# Nanobody variants against a DsrE/DsrF-like family protein

The target, a bacterial protein of the DsrE/DsrF-like family: MTTKPKDGVFIHVSRGAESAQRVLMALTLAEKMSENKDVLLFFDIKGVEVPLKDAESIELKSFESSQTLLTRLIEKGVSICICPMCLKAADLTPESLLPGVRLAEKEAFFEFTQGRILSLDY

The starting nanobody, numbered sequentially along its chain: EVQLVESGGGLVQPGRSLTLSCAASGFTFSIDHMGWYRQAPGKQRELVAAILLTTPVYADSVKGRFTISRDNAKNSIYLQMNSLRPEDTALYYCAARNTYTNYRLYWGQGTQVTVSS

Modelled complex:
Amino acid sequence: MTTKPKDGVFIHVSRGAESAQRVLMALTLAEKMSENKDVLLFFDIKGVEVPLKDAESIELKSFESSQTLLTRLIEKGVSICICPMCLKAADLTPESLLPGVRLAEKEAFFEFTQGRILSLDY
Amino acid sequence: EVQLVESGGGLVQPGRSLTLSCAASGFTFSIDHMGWYRQAPGKQRELVAAILLTTPVYADSVKGRFTISRDNAKNSIYLQMNSLRPEDTALYYCAARNTYTNYRLYWGQGTQVTVSS
Repeated sequence: MTTKPKDGVFIHVSRGAESAQRVLMALTLAEKMSENKDVLLFFDIKGVEVPLKDAESIELKSFESSQTLLTRLIEKGVSICICPMCLKAADLTPESLLPGVRLAEKEAFFEFTQGRILSLDY
Repeated sequence: EVQLVESGGGLVQPGRSLTLSCAASGFTFSIDHMGWYRQAPGKQRELVAAILLTTPVYADSVKGRFTISRDNAKNSIYLQMNSLRPEDTALYYCAARNTYTNYRLYWGQGTQVTVSS
């Protein structure tokens, strides 16, 4: 980056399979917004269930599955991070995460939130 | 200051090969995502190939023809492009990040690849 970061989109997902449409909408919008914006997906609380190696794919009529969406998001380089405290509270370790999903880092989070940010909560 | 410098583009005939290089400098921590993206005129930028941690991934349109590799000692990645086709004509960008310090990708300025008779 030479001057200022682009406007960013922060998409917070605190729900899991119990709220399938919320999760799938968040993932779908993350992909669409990533075409022209820098996107950060952040999972906490029950959302820590979603970006895991062994998570069952979330399915809903008219939506692509969570497995398909996450795979494409990761391949496109969209940043996907997870709350470390919430992961630990669920008795999970970073080894449980899909390749490309990382623990949330304070410095990177502050850097992302410079400038104008659209925040969407699911 | 983080810099990504692409090289190796050019004009080639269909069926020939090119190797692109991208040298990264200025990162405080190890790079955990590096990749090649391309943009043809009037089209959106698309993923070509990336290394996610240690795993290479490829766009379907280039599988079997392109190979990405990384030299950690030089902080560099390479894209070997074989069996080039006219539809591979595009400006090719290197991108990278270290997610300990920045969730946004750093981008190079691009190197032009033109495939034509």

The structures here are computed rather than measured, so every effect on binding should be read as a prediction.

## The CDR3 loop

What does N102Y do in CDR3, the binder's third variable loop? Predicted affinity is lower than for the starting design. The swap replaces a small polar amide with a large aromatic ring. Neither version settles into a reliable position on the target, so contacts cannot explain the difference. The starting sequence remains the working design.

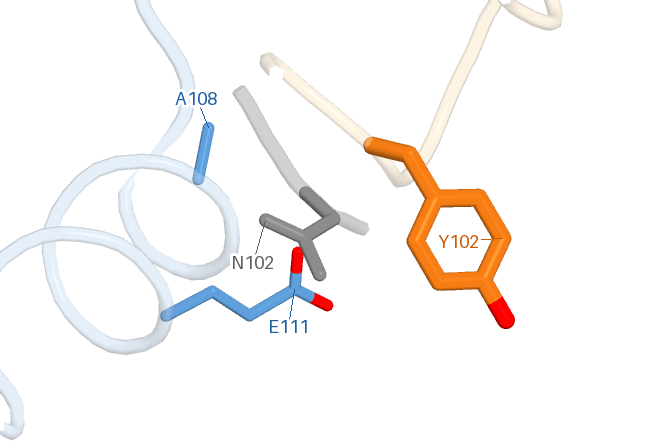
N102Y is shown with target Ala108 and Glu111, with the old side chain in gray, the new one in orange and target residues in blue. Throughout, dashed lines are the polar contacts of just the one model drawn; only those that persist from model to model count as bonds in the text.

How does the binder respond to R97S, near the beginning of CDR3? The predicted effect is negative. Serine can still form hydrogen bonds, but it lacks arginine's reach and positive charge. Either loss could matter, though the binder's placement is too uncertain before and after to identify a partner. Arg97 stays.

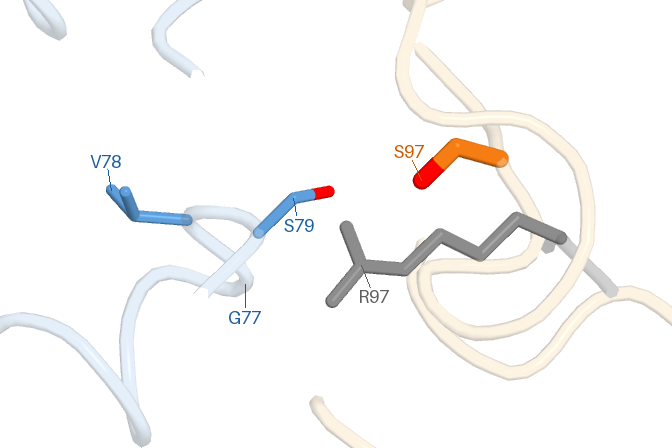
R97S appears with target Gly77, Val78 and Ser79.

What happens with R104W, farther along the same loop? This variant has lower predicted affinity and is set aside. A flexible, charged side chain becomes a rigid, largely nonpolar double ring. With no dependable model of either complex, it is unclear whether the charge or the shape is responsible.

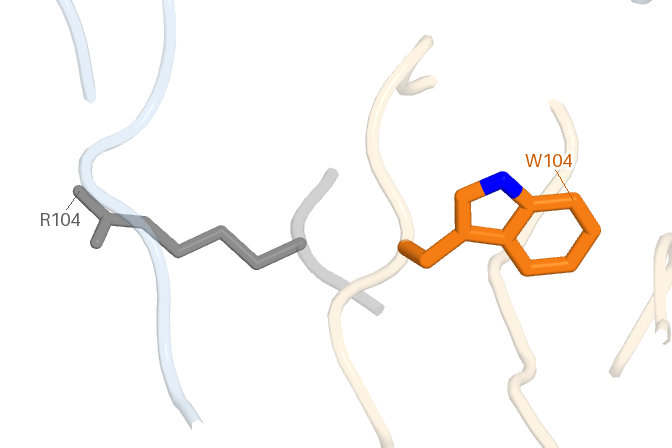
R104W is shown with the old binder laid onto the new pose and no target residue near enough to draw.

What comes of Y103N, which puts a small amide in place of a CDR3 ring? Predicted affinity is lower, so the binder keeps Tyr103. Asparagine preserves a polar tip while giving up the broad aromatic surface. That surface may be useful, but there are no trustworthy contacts to confirm it in this comparison.

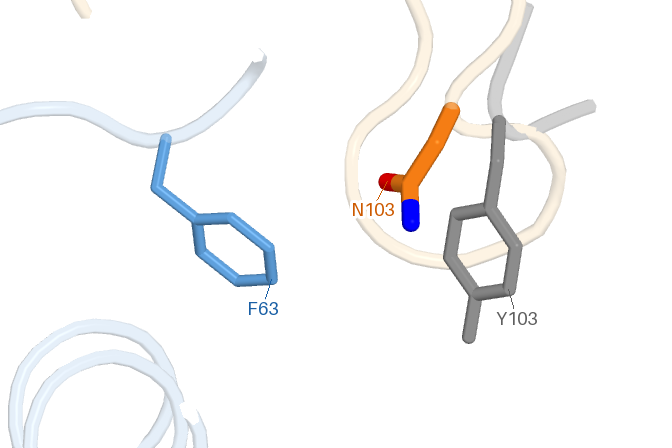
Y103N is drawn with target Phe63, with the old binder superimposed on the new pose.

How does L105H fare toward the end of CDR3? Its predicted effect is negative, and Leu105 is retained. Histidine brings a polar ring to a position that held a branched hydrocarbon. Both complexes are too uncertain to show whether this affects the target directly or the shape of the loop.

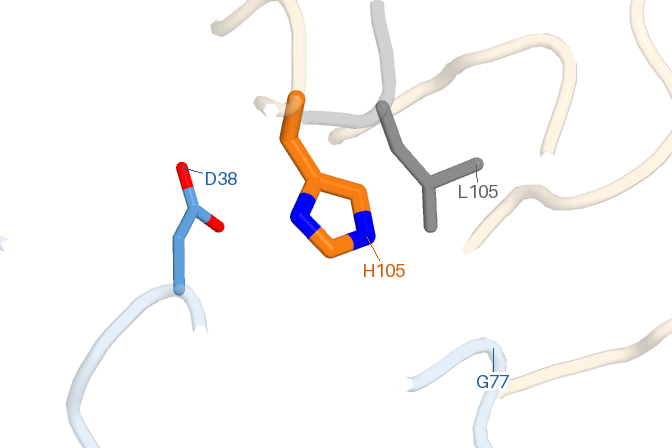
L105H is pictured with target Asp38 and Gly77.

What if Y103W enlarges the ring at binder position 103? The result is lower predicted affinity. Tryptophan is still aromatic, but it is bulkier and lacks tyrosine's hydroxyl. Although neither binder docks convincingly, this variant and Y103N together suggest that neither aromatic character nor polarity is enough to stand in for tyrosine.

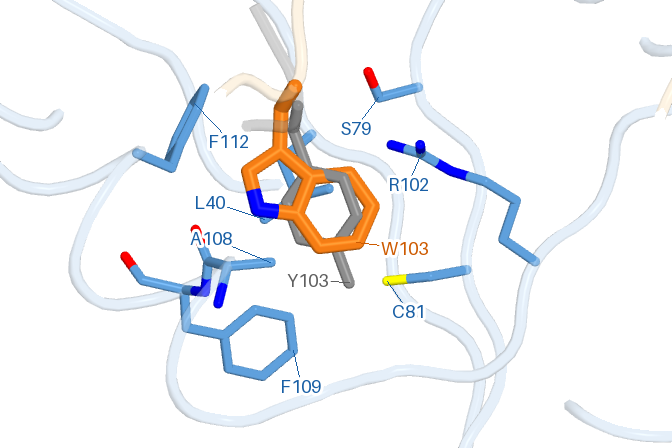
Y103W is shown among target Leu40, Ser79, Cys81, Arg102, Ala108, Phe109 and Phe112.

Which way does R97W move the prediction? The predicted effect is negative, leaving the working design unchanged. Unlike serine, tryptophan keeps a large side chain at this CDR3 position, so bulk alone does not seem to replace arginine. The binding arrangement remains unresolved and offers no further explanation.

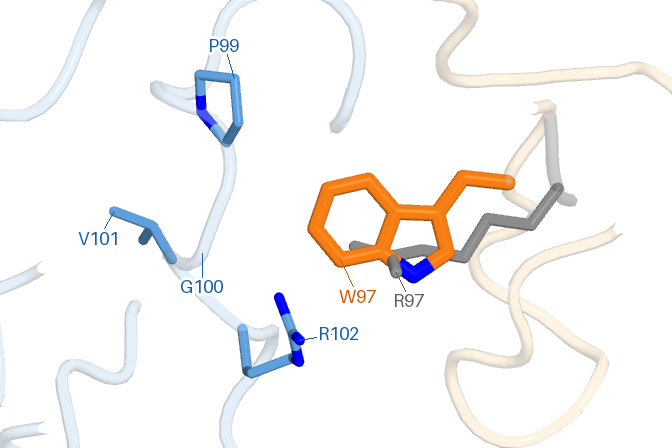
R97W appears with target Pro99, Gly100, Val101 and Arg102, with the old binder overlaid on the new pose.

## CDR1 and CDR3

What does D32K/Y103H do by changing CDR1 and CDR3 together? Predicted affinity is lower, and neither swap is kept. The first reverses a charge from negative to positive, while the second introduces a smaller, more polar ring. With simultaneous changes and no reliable contacts, this variant cannot assign the loss to either one.

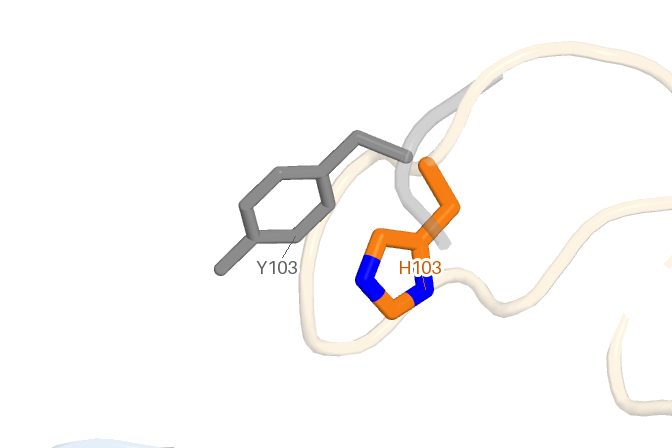
The Y103H swap of D32K/Y103H is shown with the old binder laid onto the new pose and no target residue within drawing range.

How does R97L, a branched hydrocarbon early in CDR3, compare with the working design? It gives lower predicted affinity. Serine, tryptophan and leucine differ widely, yet all fall short of arginine. A reasonable inference is that its long reach and charged, hydrogen-bonding tip matter, although these uncertain models cannot show how.

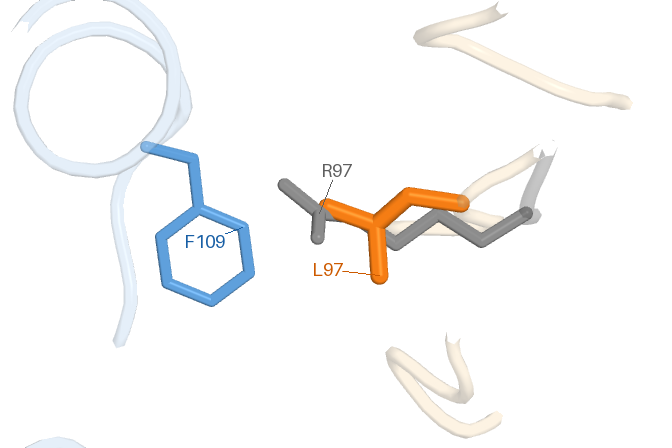
R97L is drawn with target Phe109, with the old binder superimposed on the new pose.

What follows from R104Y in CDR3? The predicted effect is negative, so Arg104 stays. Tyrosine offers a hydroxyl for hydrogen bonding but, like tryptophan, removes the positive charge and much of the flexibility. No specific lost interaction can be named, because neither binder has a well-defined place on the target.

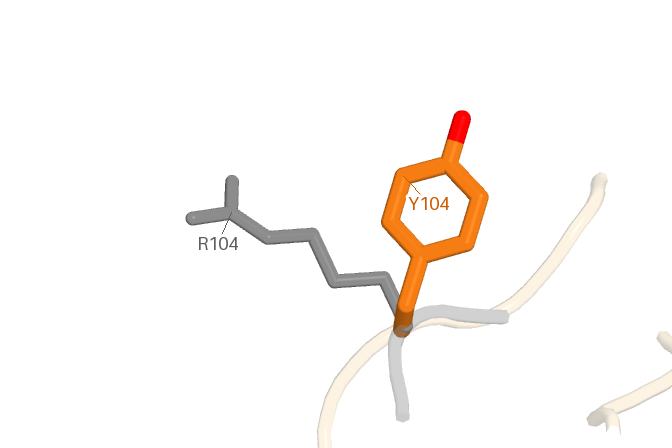
R104Y is pictured with the old binder overlaid on the new pose and no target residue close enough to include.

What if Y103R adds a positive charge to CDR3? Predicted affinity comes out lower. Arginine is long and can donate hydrogen bonds, but it lacks tyrosine's ring and puts a like charge next to the binder's own Arg104. The contacts are too doubtful to distinguish these possible costs.

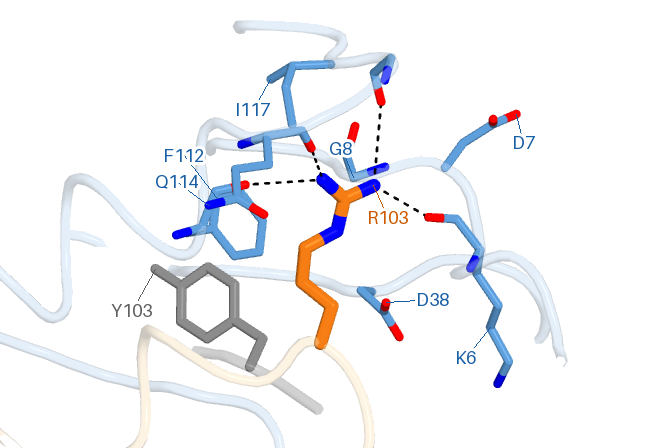
Y103R appears with target residues including Lys6, Asp7, Asp38, Phe112 and Gln114, with the old binder laid onto the new pose.

How does Y103H behave on its own? Its predicted effect is negative, again without a dependable picture of the complex. Histidine joins asparagine, tryptophan and arginine in ranking below Tyr103. This swap could therefore account for the direction of the D32K/Y103H result, which leaves the effect of D32K alone unknown.

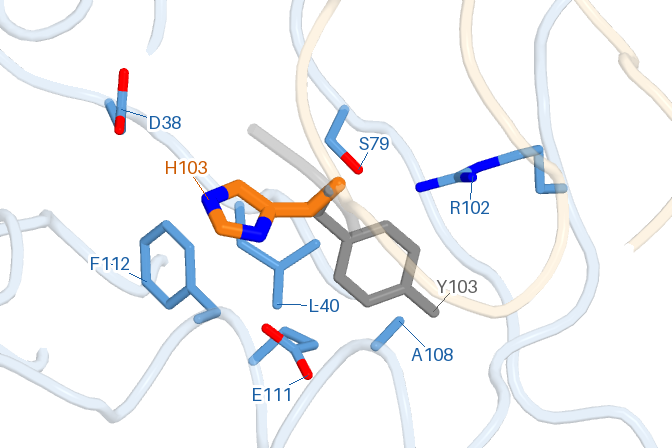
Y103H is shown with target Asp38, Leu40, Ser79, Arg102, Ala108, Glu111 and Phe112.

What does T101E bring to the middle of CDR3? Predicted affinity is lower, and the starting sequence is still the working design. A short, branched, neutral side chain becomes longer and negatively charged. Charge or loop shape might be involved, but the unsettled placement of both binders leaves the cause open.

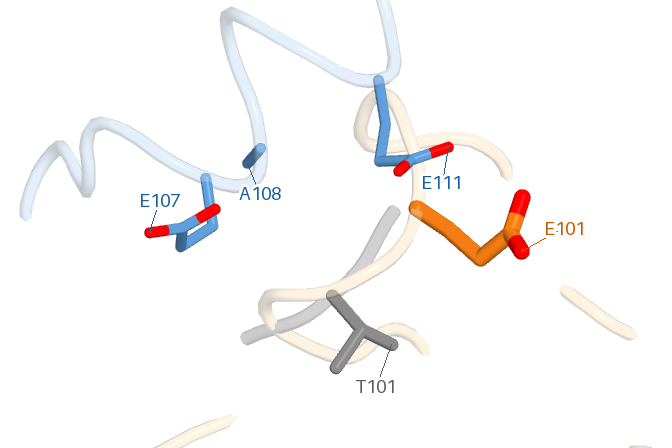
T101E is drawn with target Glu107, Ala108 and Glu111.

## Position 33 in CDR1

What is the effect of H33N in CDR1? The predicted effect is negative, and the swap is dropped. Asparagine can mimic some of histidine's hydrogen bonding but has no ring to lay against a surface. Neither version is placed firmly enough to test that explanation.

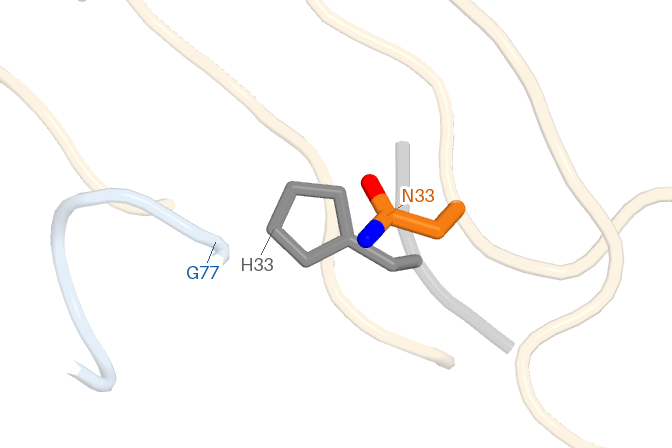
H33N is pictured with target Gly77.

What is the effect of H33Y at the same position? Predicted affinity is far higher, and this variant becomes the working design. With His33 the binder has no reliable position, whereas with Tyr33 a defined interface appears. The tyrosine rests against target Glu75, Lys76 and Gly77, where a helix gives way to a loop, and forms a hydrogen bond to the backbone of Glu75.

Helix ends often expose backbone carbonyls, and tyrosine can reach one with its hydroxyl while its ring covers the neighboring surface. Histidine and asparagine are both shorter, which plausibly explains why neither does as well.

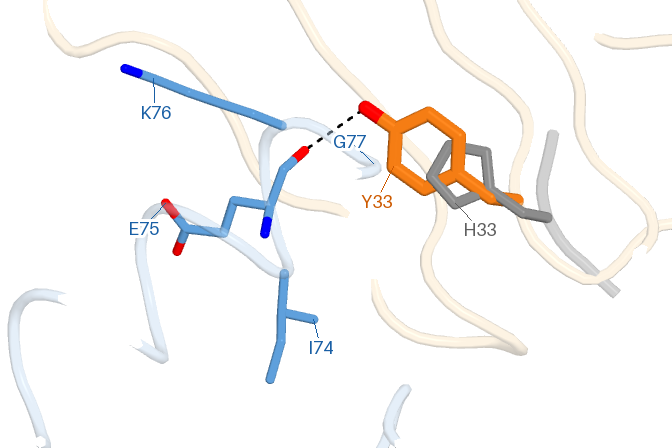
H33Y is pictured with target Ile74, Glu75, Lys76 and Gly77.

## CDR2 and CDR3

How does the working design, now carrying Tyr33, respond to L52V in CDR2? The predicted effect is positive, and Val52 is carried forward. Leu52 lies against target Ile74 and Gly100, while the shorter valine only grazes Ile74 and Glu75. Next door, binder Leu53 gains a contact with target Pro99.

The lighter contact at position 52 does not by itself explain the gain. One possibility is that a smaller side chain lets the rest of CDR2 settle more comfortably, so a swap is worth judging by its neighbors' contacts as well as its own.

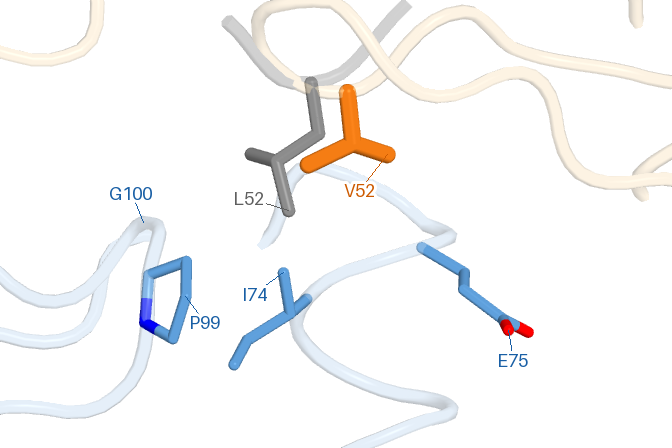
L52V is shown with target Ile74, Glu75, Pro99 and Gly100.

What happens when L53D/T99S alters CDR2 and CDR3 at once? Predicted affinity is higher, and both swaps enter the working design. Binder position 53 trades leucine's nonpolar contact with target Pro99 for a salt bridge between aspartate and target Arg102. Binder Thr99 lies against that same arginine and hydrogen-bonds to it, whereas Ser99 only brushes target Arg102, Glu105 and Ala108.

Elsewhere, binder Asp32 comes into contact with target Arg102, binder Tyr100 with target Glu105, and binder Thr101 with target Glu107. Binder Tyr103 loses its contact with target Phe112. The aspartate plausibly supplies a complementary charge while the smaller serine leaves the arginine room to shift. Neither swap is tested alone, however, so the credit belongs to the pair.

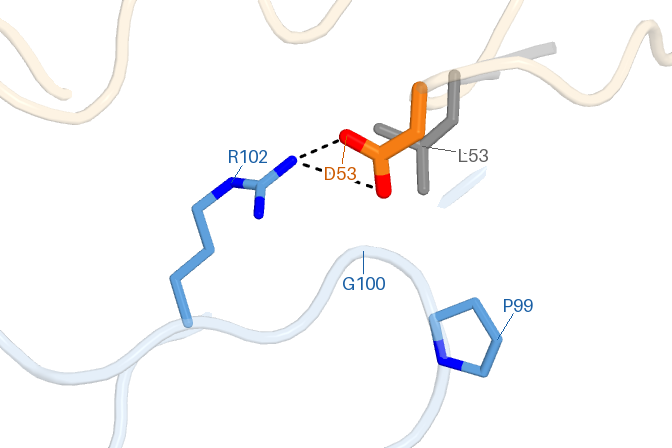
The L53D swap of L53D/T99S appears with target Pro99, Gly100 and Arg102.

What does R104Y do in the CDR3 of this working design? Predicted affinity is far lower, so Arg104 is retained. The arginine forms a salt bridge with target Asp38, hydrogen-bonds to the target backbone at Lys6, Phe112 and Gln114, and fits against Pro5, Asp38 and Phe112. Tyrosine touches target Asp38 and Glu111 but makes none of those polar interactions.

The changes also spread. Binder Tyr103 regains target Phe112, but binder Asp53 loses its salt bridge to target Arg102, binder Asp32 loses contact with that arginine, and binder Tyr100 parts from target Glu105. This suggests that Arg104 anchors the wider interface through a charged tip that donates hydrogen bonds in several directions. That reading also fits the negative predicted effects of R104W and R104Y in the starting design.

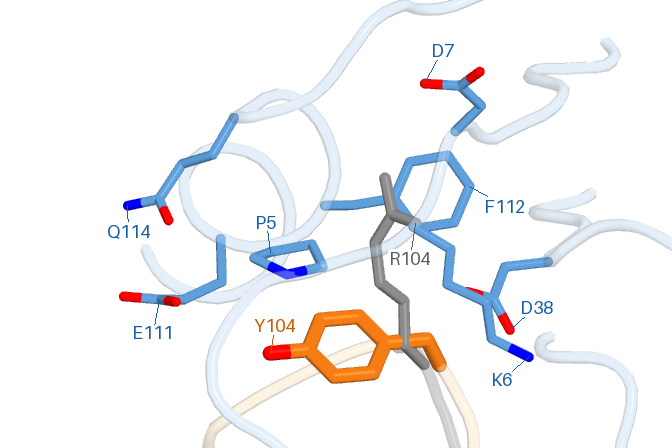
R104Y is drawn with target Pro5, Lys6, Asp7, Asp38, Glu111, Phe112 and Gln114.

## The whole interface

The best design overall carries H33Y/L52V/L53D/T99S. Its predicted affinity is far higher than that of the starting design, and its interface is modeled with confidence.

Its sequence is: EVQLVESGGGLVQPGRSLTLSCAASGFTFSIDYMGWYRQAPGKQRELVAAIVDTTPVYADSVKGRFTISRDNAKNSIYLQMNSLRPEDTALYYCAARNSYTNYRLYWGQGTQVTVSS

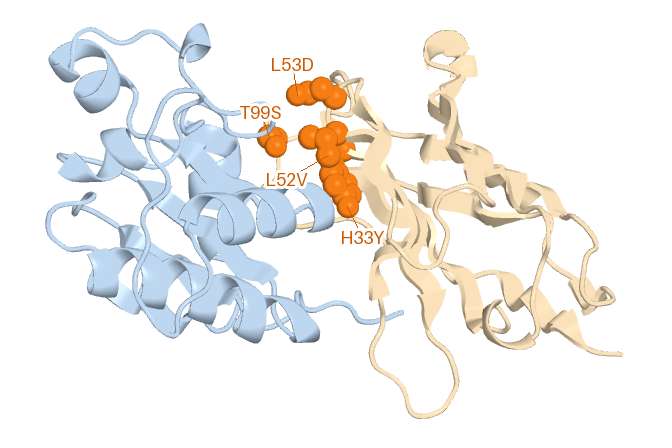
The whole final complex is shown with the target in pale blue, the binder in pale orange and the side chains that differ from the start as orange spheres.

The predictions favor a binder that covers the target's helix end, from Ile74 to Gly77, and hydrogen-bonds to its backbone. Tyrosine is the preferred residue of those tried at binder position 33, reaching the backbone of target Glu75 and Gly77 in the final model. Framework Tyr37 bonds to the backbone of target Lys76, and binder Leu47 and Val57 rest against target Glu75. Beside target Ile74, a compact valine is favored over leucine at binder position 52.

Around target Arg102, the predictions favor acidic partners, with binder Asp32 and Asp53 both forming salt bridges to it. The support for Asp53 comes only in combination with Ser99.

In CDR3, the models prefer arginine at 97, tyrosine at 103 and arginine at 104. Arg97 hydrogen-bonds to target Ser79 and the backbone of Gly77, and outranks its replacements despite lying near the like charge of target Arg102. Tyr103 sets its ring against target Leu40, Ser79, Cys81, Ala108 and Phe109, while its hydroxyl reaches the backbone of target Glu105 and its own backbone bonds to Ser79. Arg104 pairs with target Asp38 and the surrounding backbone.

The predictions argue against replacing any of these CDR3 residues with the alternatives tried, especially an aromatic ring at 104. They also disfavor H33N, T101E, N102Y and L105H, though those comparisons come from complexes with uncertain geometry. Overall, they favor tyrosines where both ring and hydroxyl find a partner, and charged side chains that complement target Asp38 and Arg102.